Side-chain edits in a minibinder against a DUF1971 domain-containing protein

The target, a DUF1971 domain-containing protein from Pseudomonadota: MNQKDCLALPPGAQAYKRTPVFTQDTVPAGLLRDHVTREGTWALIHVLEGVVRYRVPGLDVEQDLHPAAAPGVVLPQMPHSVQPVGAVRFFVEFYALQPQEQAGRPGLPSTGLVE

The starting binder, a helical design of 89 residues: SEEKAKLFMKTINKYLRKWDKVVDKYPKDKKKQKKYARIIAKKMIKDLKKKGLTRQEILDKVKEYIDTLSFMNPEVEIFADAAIEILKN

Predicted starting complex, target first:
Amino acid sequence: MNQKDCLALPPGAQAYKRTPVFTQDTVPAGLLRDHVTREGTWALIHVLEGVVRYRVPGLDVEQDLHPAAAPGVVLPQMPHSVQPVGAVRFFVEFYALQPQEQAGRPGLPSTGLVE
Amino acid sequence: SEEKAKLFMKTINKYLRKWDKVVDKYPKDKKKQKKYARIIAKKMIKDLKKKGLTRQEILDKVKEYIDTLSFMNPEVEIFADAAIEILKN
């Protein structure tokens, strides 16, 4: 079984948000260590230039993402990391099954001033 | 401007790296995380103002950038909340 069979967006998932393009100099440091997405959030890692090494330890996946490859698929709540291999340009596109509920909701109890 | 956006990106990433070290050092101590988030955010905001961004420009960019990253790294929400609280006061 290859990683494509284990890593896929669910049917009906819709894109609702994307990051700016990151380089090896602007990639947020938190992405370089194991981290998880918000609950209910899938993502695609789109490499525009160079190589991004994508790791999912729980699935024993290590994949070099590059412009000719399919985007890397991020599952909700699954620990993963990225590592630029030299100069890169890449961005992340977020997906949800209920995009209107996901897209305007920065963790209400943790980010709302009225909470 | 595009120049201010690039300056913001470089500056905020410097402080996010400091924030990541706090999370690494105190992964389960939310009280210390909140305390250091406020300290680091104050320094970041002072640095950005010295570089020519206004309070409102910083607030707008913090909300857009840090909120986006919270989908990829929810721990950044603690830092974002601290920064936004400071900027609204």

The site combines a nonpolar surface around target Pro28, Leu31, Val92 and Phe94 with charged target residues, including Lys17, Asp25, Arg33 and Arg38. The binder meets it with helices 1, 3 and 4. All structures and binding outcomes here come from computed models of the complex, not from measurement. Edits are always to the binder, and target residues are marked as such.

Would ordering phenylalanine 71 to valine with isoleucine 84 to methionine give a better binder than the start? No, an equivalent one is predicted. On helix 3, Val71 gives up target Tyr16 and Gln102 and picks up target Thr41, while still touching target Lys17, Arg38 and Phe94. Its backbone hydrogen bond to target Arg38 survives, which may be why the ring is dispensable. Position 84 makes no lasting contact either way.

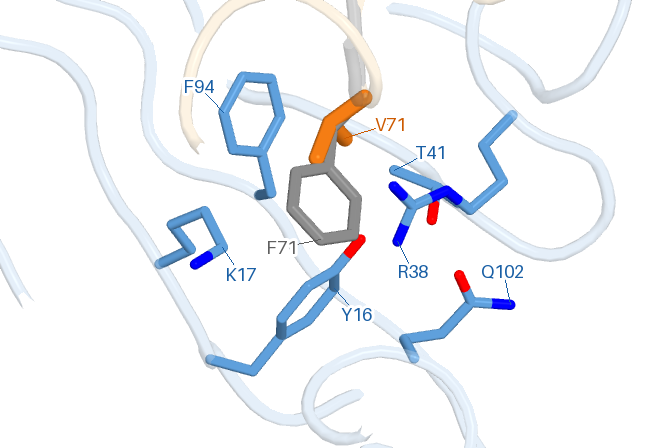
Phenylalanine 71 to valine near target Tyr16, Arg38 and Phe94, with the old side chain gray, the new one orange and target residues blue. Only one of the repeated predictions is pictured each time, with dashes for its possible hydrogen bonds; the text goes by what most predictions agree on, which may be fewer bonds.

With methionine 72 to isoleucine and aspartate 81 to asparagine, is binding tightened or loosened? Seemingly neither, in the model. Met72, on helix 3, lies against target Thr19, Leu31, Val92 and Phe94. The shorter isoleucine reaches only target Leu31 and Phe94, and binder Thr68 loses target Lys17, but the remaining nonpolar contact appears sufficient. Position 81 stays unengaged.

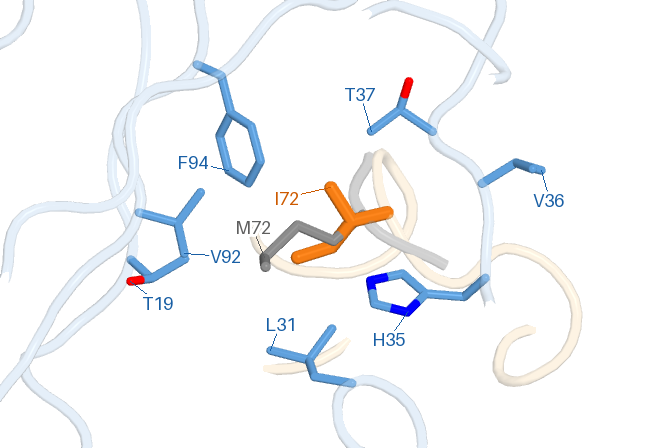
Methionine 72 to isoleucine among target Thr19, Leu31, Val92 and Phe94.

Would leucine 69 to tryptophan with methionine 72 to leucine disrupt binding? Yes, weaker binding is predicted. Leu69 ordinarily rests on target Pro28, next to the surface that Met72 covers. A bulky indole might crowd this part of helix 3, but the variant cannot be placed reliably on the target, so its contacts are unknown and neither edit can be singled out.

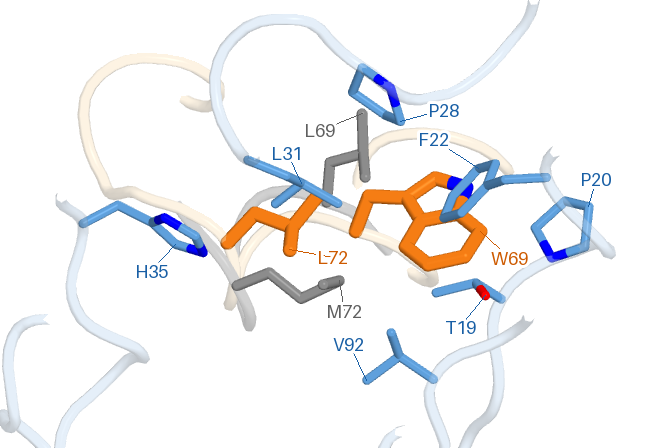
Leucine 69 to tryptophan and methionine 72 to leucine, laid onto the earlier design's pose near target Pro28, Leu31 and Val92.

Is lysine 88 to asparagine expected to increase affinity? No; no change is expected. Position 88 lies at the end of helix 4, where neither side chain holds a contact with the target, so removing the charge probably costs the interface nothing.

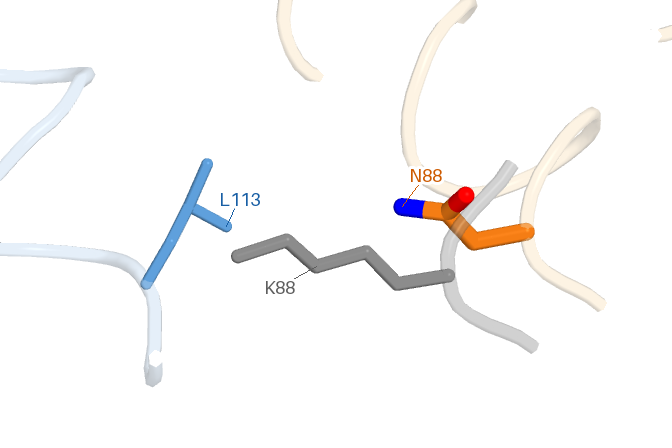
Lysine 88 to asparagine, shown with target Leu113.

Does lysine 88 to tyrosine leave binding better or worse? Neither; predicted binding is about equal. The ring grazes target Leu113 and Val114, probably too lightly to matter. Binder Tyr65 also gains contact with target Pro20, and binder Asp67 a salt bridge to target Arg105, without evident benefit. The start remains the best design so far.

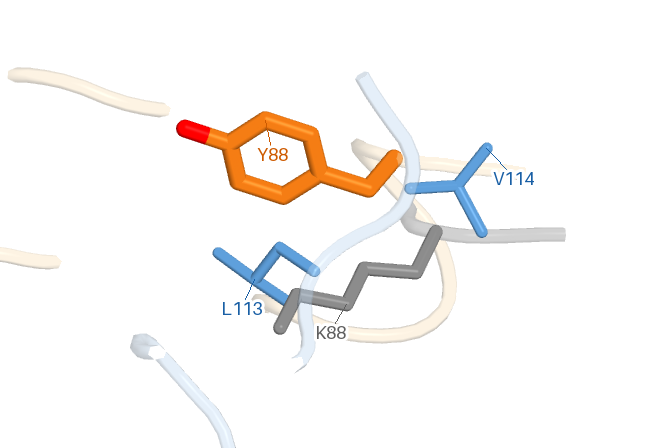
Lysine 88 to tyrosine beside target Leu113 and Val114.

Does a variant with leucine 16 to tyrosine and phenylalanine 71 to leucine bind more tightly or more loosely than the best design so far? Far more tightly, by prediction. On helix 1, binder Tyr16 reaches target Ala29 and Gly30, where leucine had no stable partner; such small residues plausibly leave room for a ring to lie close. Leu71 drops target Lys17 and Gln102 but keeps target Tyr16, Arg38 and Phe94 and the backbone hydrogen bond, while binder Leu69 gains target Leu31. The credit cannot be divided, and both edits are carried forward.

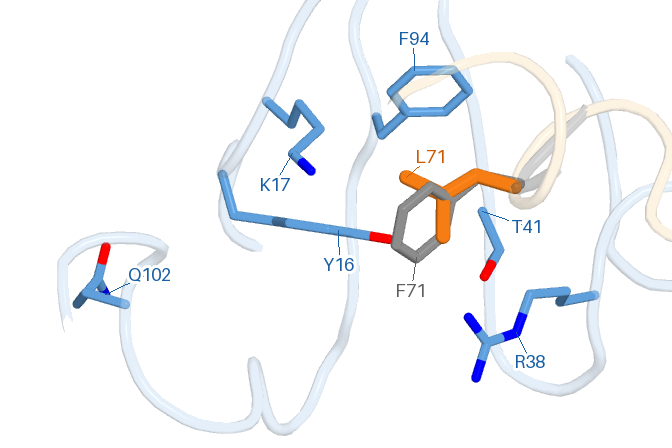
Phenylalanine 71 to leucine among target Tyr16, Lys17, Arg38 and Phe94.

Would asparagine 73 to tyrosine give a better binder than this one? No, a worse one is predicted. Asn73, in the loop between helices 3 and 4, touches target His35. Tyrosine adds target Gly30 and Leu31, but binder Tyr16, Leu69 and Pro74 lose target Ala29, Leu31 and Thr37, respectively. The larger residue seems to make room at its neighbors' expense.

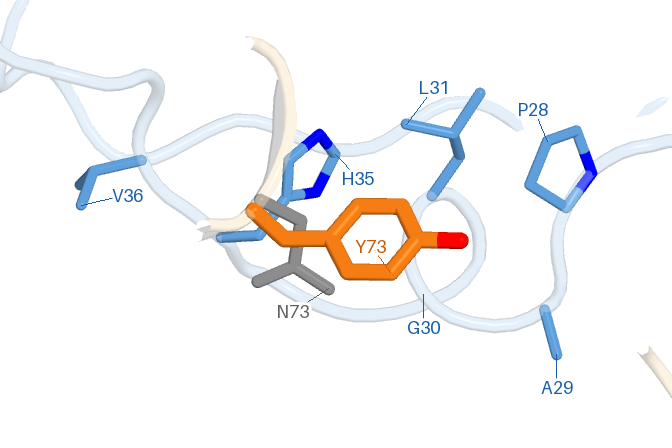
Asparagine 73 to tyrosine near target Gly30, Leu31 and His35.

With glutamate 2 to glutamine and methionine 9 to glutamate, is binding tightened or loosened? Greatly loosened, by the look of the model. Met9, on helix 1, rests against target Thr26 and Pro28, whereas Glu9 only brushes the threonine. Binder Thr68 and Leu69 also lose contacts, though binder Glu77 gains target Arg105. Position 2 stays out of contact, so a carboxylate replacing nonpolar packing is the likelier cause, although it is not tested alone.

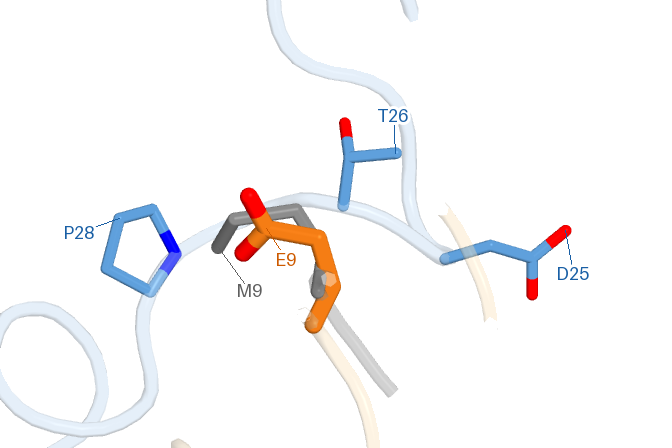
Methionine 9 to glutamate near target Asp25, Thr26 and Pro28.

Would arginine 17 to glycine disrupt binding? Yes, the predicted disruption is severe. Arg17 leans on target Ala29; glycine has no side chain to do so, and binder Thr68 also loses target Phe94. Because glycine favors helices poorly, it may additionally unsettle helix 1.

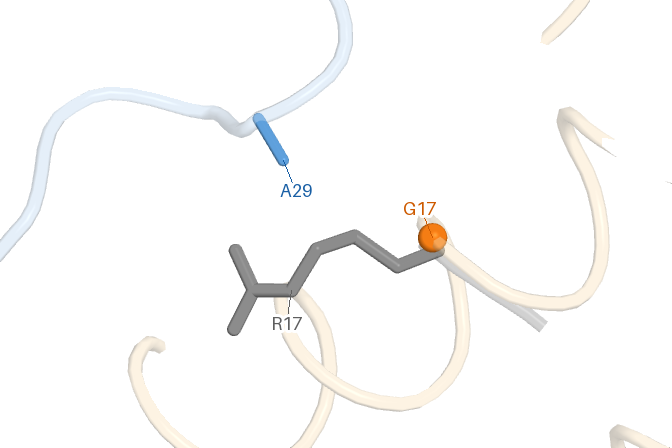
Arginine 17 to glycine beside target Ala29.

Is lysine 10 to isoleucine expected to increase affinity? Yes, an increase is expected. Lys10 has no regular partner, and Ile10 only skims target Asp25. One turn away on helix 1, Lys6 gains target Thr26, while elsewhere binder Leu69 loses target Leu31. The helix may settle differently, but these contacts do not clearly explain the gain. The edit is kept.

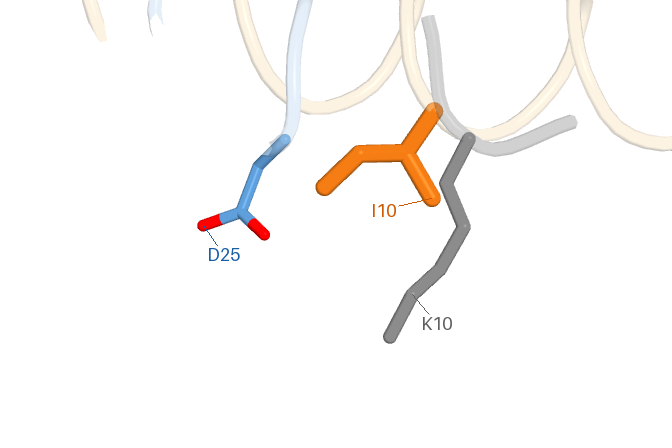
Lysine 10 to isoleucine beside target Asp25.

Does glutamate 75 to arginine leave binding better or worse than in the best design so far? Better, according to the prediction. Glu75, on helix 4, has no persistent contact, and Arg75 comes close to target Arg33. Like charges should repel, so the contacts leave this result unexplained. Arg75 is carried forward.

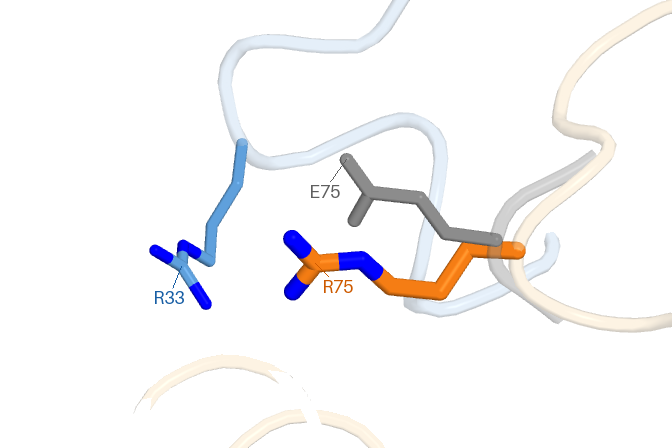
Glutamate 75 to arginine, shown with target Arg33.

Does changing arginine 75 to tyrosine make the design bind more tightly or more loosely? Far more loosely, in the model. Tyrosine ends the like-charge pairing but finds no partner. Binder Pro74 loses target Thr37 and Arg38, and binder Arg17 loses target Ala29. Those losses may outweigh new hydrogen bonds from binder Ser70 to target Arg38 and from binder Asn73 to the backbone of target Gly30.

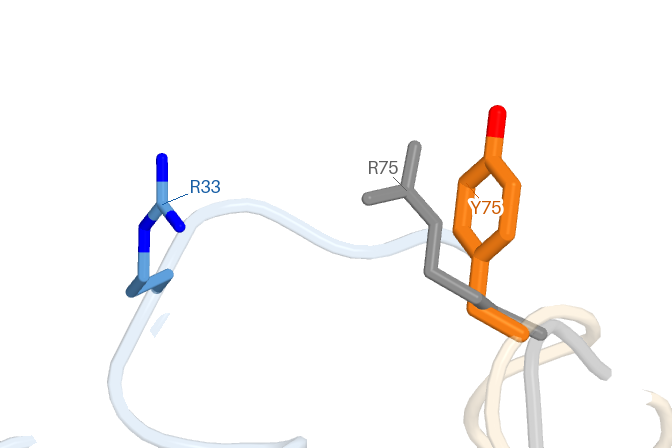
Arginine 75 to tyrosine, shown with target Arg33.

Would ordering tyrosine 16 to phenylalanine with asparagine 73 to methionine give a better binder? No, the prediction is a worse one. Lacking the hydroxyl, binder Phe16 no longer holds target Ala29 and Gly30. Met73 trades target His35 for target Pro28, Gly30 and Leu31. Binder Ile10 and Ser70 gain contacts, but binder Lys6 loses a salt bridge to target Asp25, and binder Pro74 loses target Thr37, as it did beside Tyr73. That repetition suggests the loop takes bulk poorly, though either edit could be responsible.

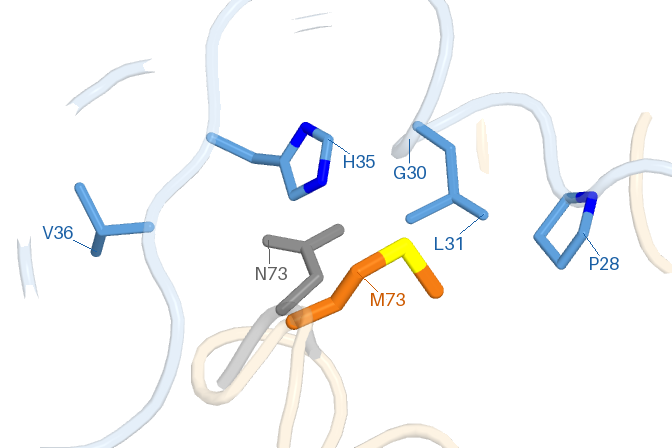
Asparagine 73 to methionine near target Pro28, Gly30, Leu31 and His35.

With glutamate 64 to aspartate, is binding tightened or loosened? Neither, as computed. This helix 3 position does not engage the target with either acid, so shortening the side chain while keeping its charge presumably changes little.

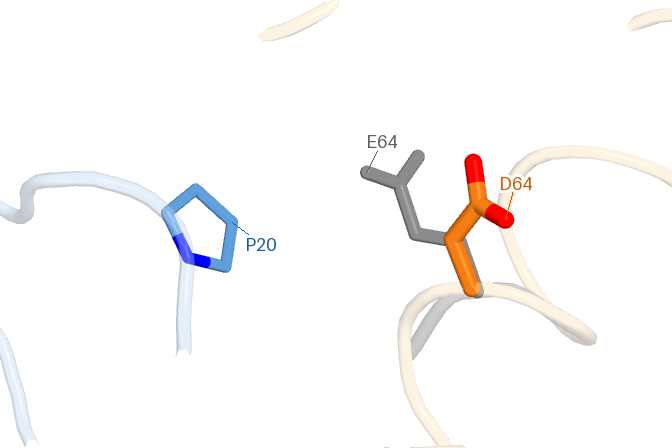
Glutamate 64 to aspartate, shown with target Pro20.

Would serine 70 to glycine with leucine 71 to proline disrupt binding? Yes, modelled binding suffers. Position 70 makes only glancing contact before and after. Pro71 keeps target Phe94 and the backbone hydrogen bond to target Arg38, and rests against that arginine, but loses target Tyr16. Binder Thr68 lets go of target Lys17 and Phe94, and binder Met72 of target Thr19. Both new residues tend to break helices, so the end of helix 3 may be distorted.

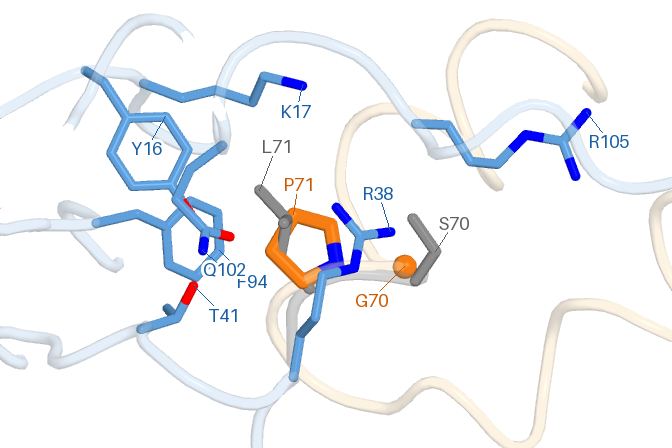
Serine 70 to glycine and leucine 71 to proline near target Tyr16, Arg38 and Phe94.

Is tyrosine 16 to leucine with aspartate 67 to threonine expected to increase affinity? No; a decrease is expected. Binder Leu16 gives up target Ala29 and Gly30, and neutral Thr67, on helix 3, cannot replace aspartate's salt bridge to target Lys17. Binder Lys6 also loses target Asp25 and Thr26, while binder Ile10 and Ser70 gain contacts. The result fits a useful role for the tyrosine, but the missing salt bridge could matter as much.

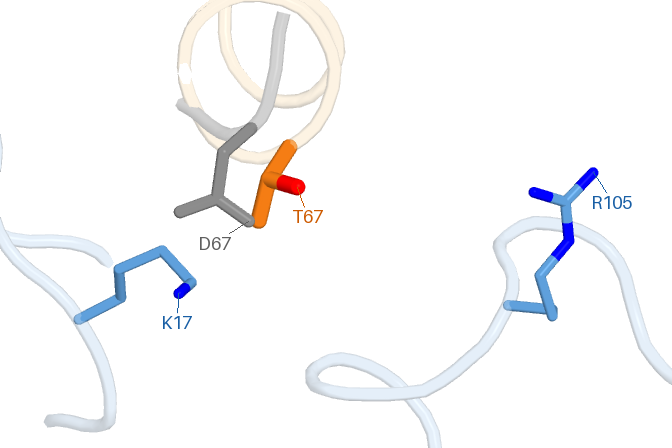
Aspartate 67 to threonine near target Lys17 and Arg105.

Does isoleucine 66 to glutamate leave binding better or worse? Neither; it looks about equal in the model. Ile66, on helix 3, touches target Arg105, whereas glutamate forms no lasting contact despite its complementary charge. Binder Thr68 also loses target Phe94. Both contacts appear expendable here, and Ile66 stays.

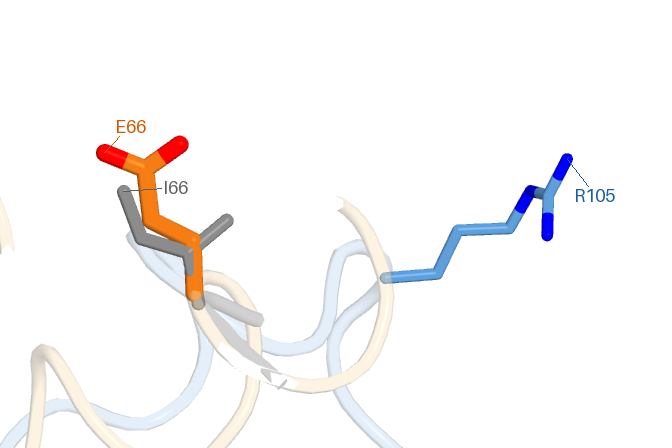
Isoleucine 66 to glutamate beside target Arg105.

Does the methionine 72 to glutamate variant bind more tightly or more loosely than the best design so far? Far more loosely, by prediction. Met72 nestles among target Thr19, Phe22, Leu31, Val92 and Phe94. Glutamate retains target Leu31 and Phe94 and hydrogen-bonds to target His35 and His80, but the binder shifts, separating its Lys6 from target Asp25 and its Arg17 from target Ala29. Since isoleucine is tolerated here, the likely cost is stripping water from a charge in a nonpolar pocket.

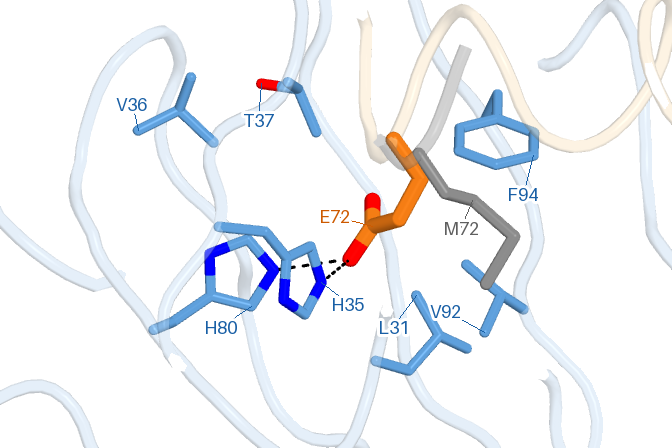
Methionine 72 to glutamate among target Leu31, His35, His80 and Phe94.

The best design overall carries lysine 10 to isoleucine, leucine 16 to tyrosine, phenylalanine 71 to leucine and glutamate 75 to arginine. It is predicted to bind far better than the start, with a confidently modelled interface.

Its sequence: SEEKAKLFMITINKYYRKWDKVVDKYPKDKKKQKKYARIIAKKMIKDLKKKGLTRQEILDKVKEYIDTLSLMNPRVEIFADAAIEILKN

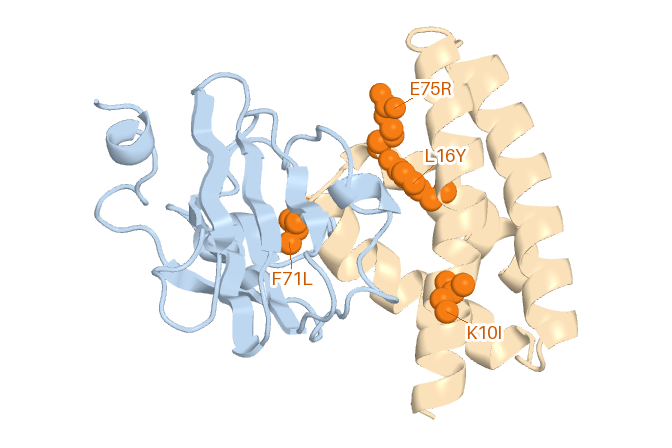
The final complex, with the target pale blue, the binder pale orange and side chains that differ from the start as orange spheres.

Against this target, the predictions favor nonpolar side chains on helix 3: methionine or isoleucine at 72 against target Leu31 and Phe94, leucine at 69 on target Pro28, and a residue such as leucine at 71, its backbone bonded to target Arg38. On helix 1 they favor Met9, Tyr16 and Arg17 along the target stretch from Thr26 to Gly30, where binder Asn13 hydrogen-bonds to the backbone, though only Arg17 is tested alone. Around this core, binder Lys6 pairs with target Asp25, binder Asp20 and Asp24 with target Arg33, and binder Asp67 with target Lys17. Binder Ile10 and Arg75 are favored for unclear reasons, while positions 64, 66, 81, 84 and 88 tolerate the edits tried.

The predictions disfavor an acid at binder position 72, glycine at 17, and tyrosine at 73 or 75. On the weaker evidence of paired edits, they also argue against an acid at 9, tryptophan at 69, methionine at 73, and helix breakers at 70 and 71.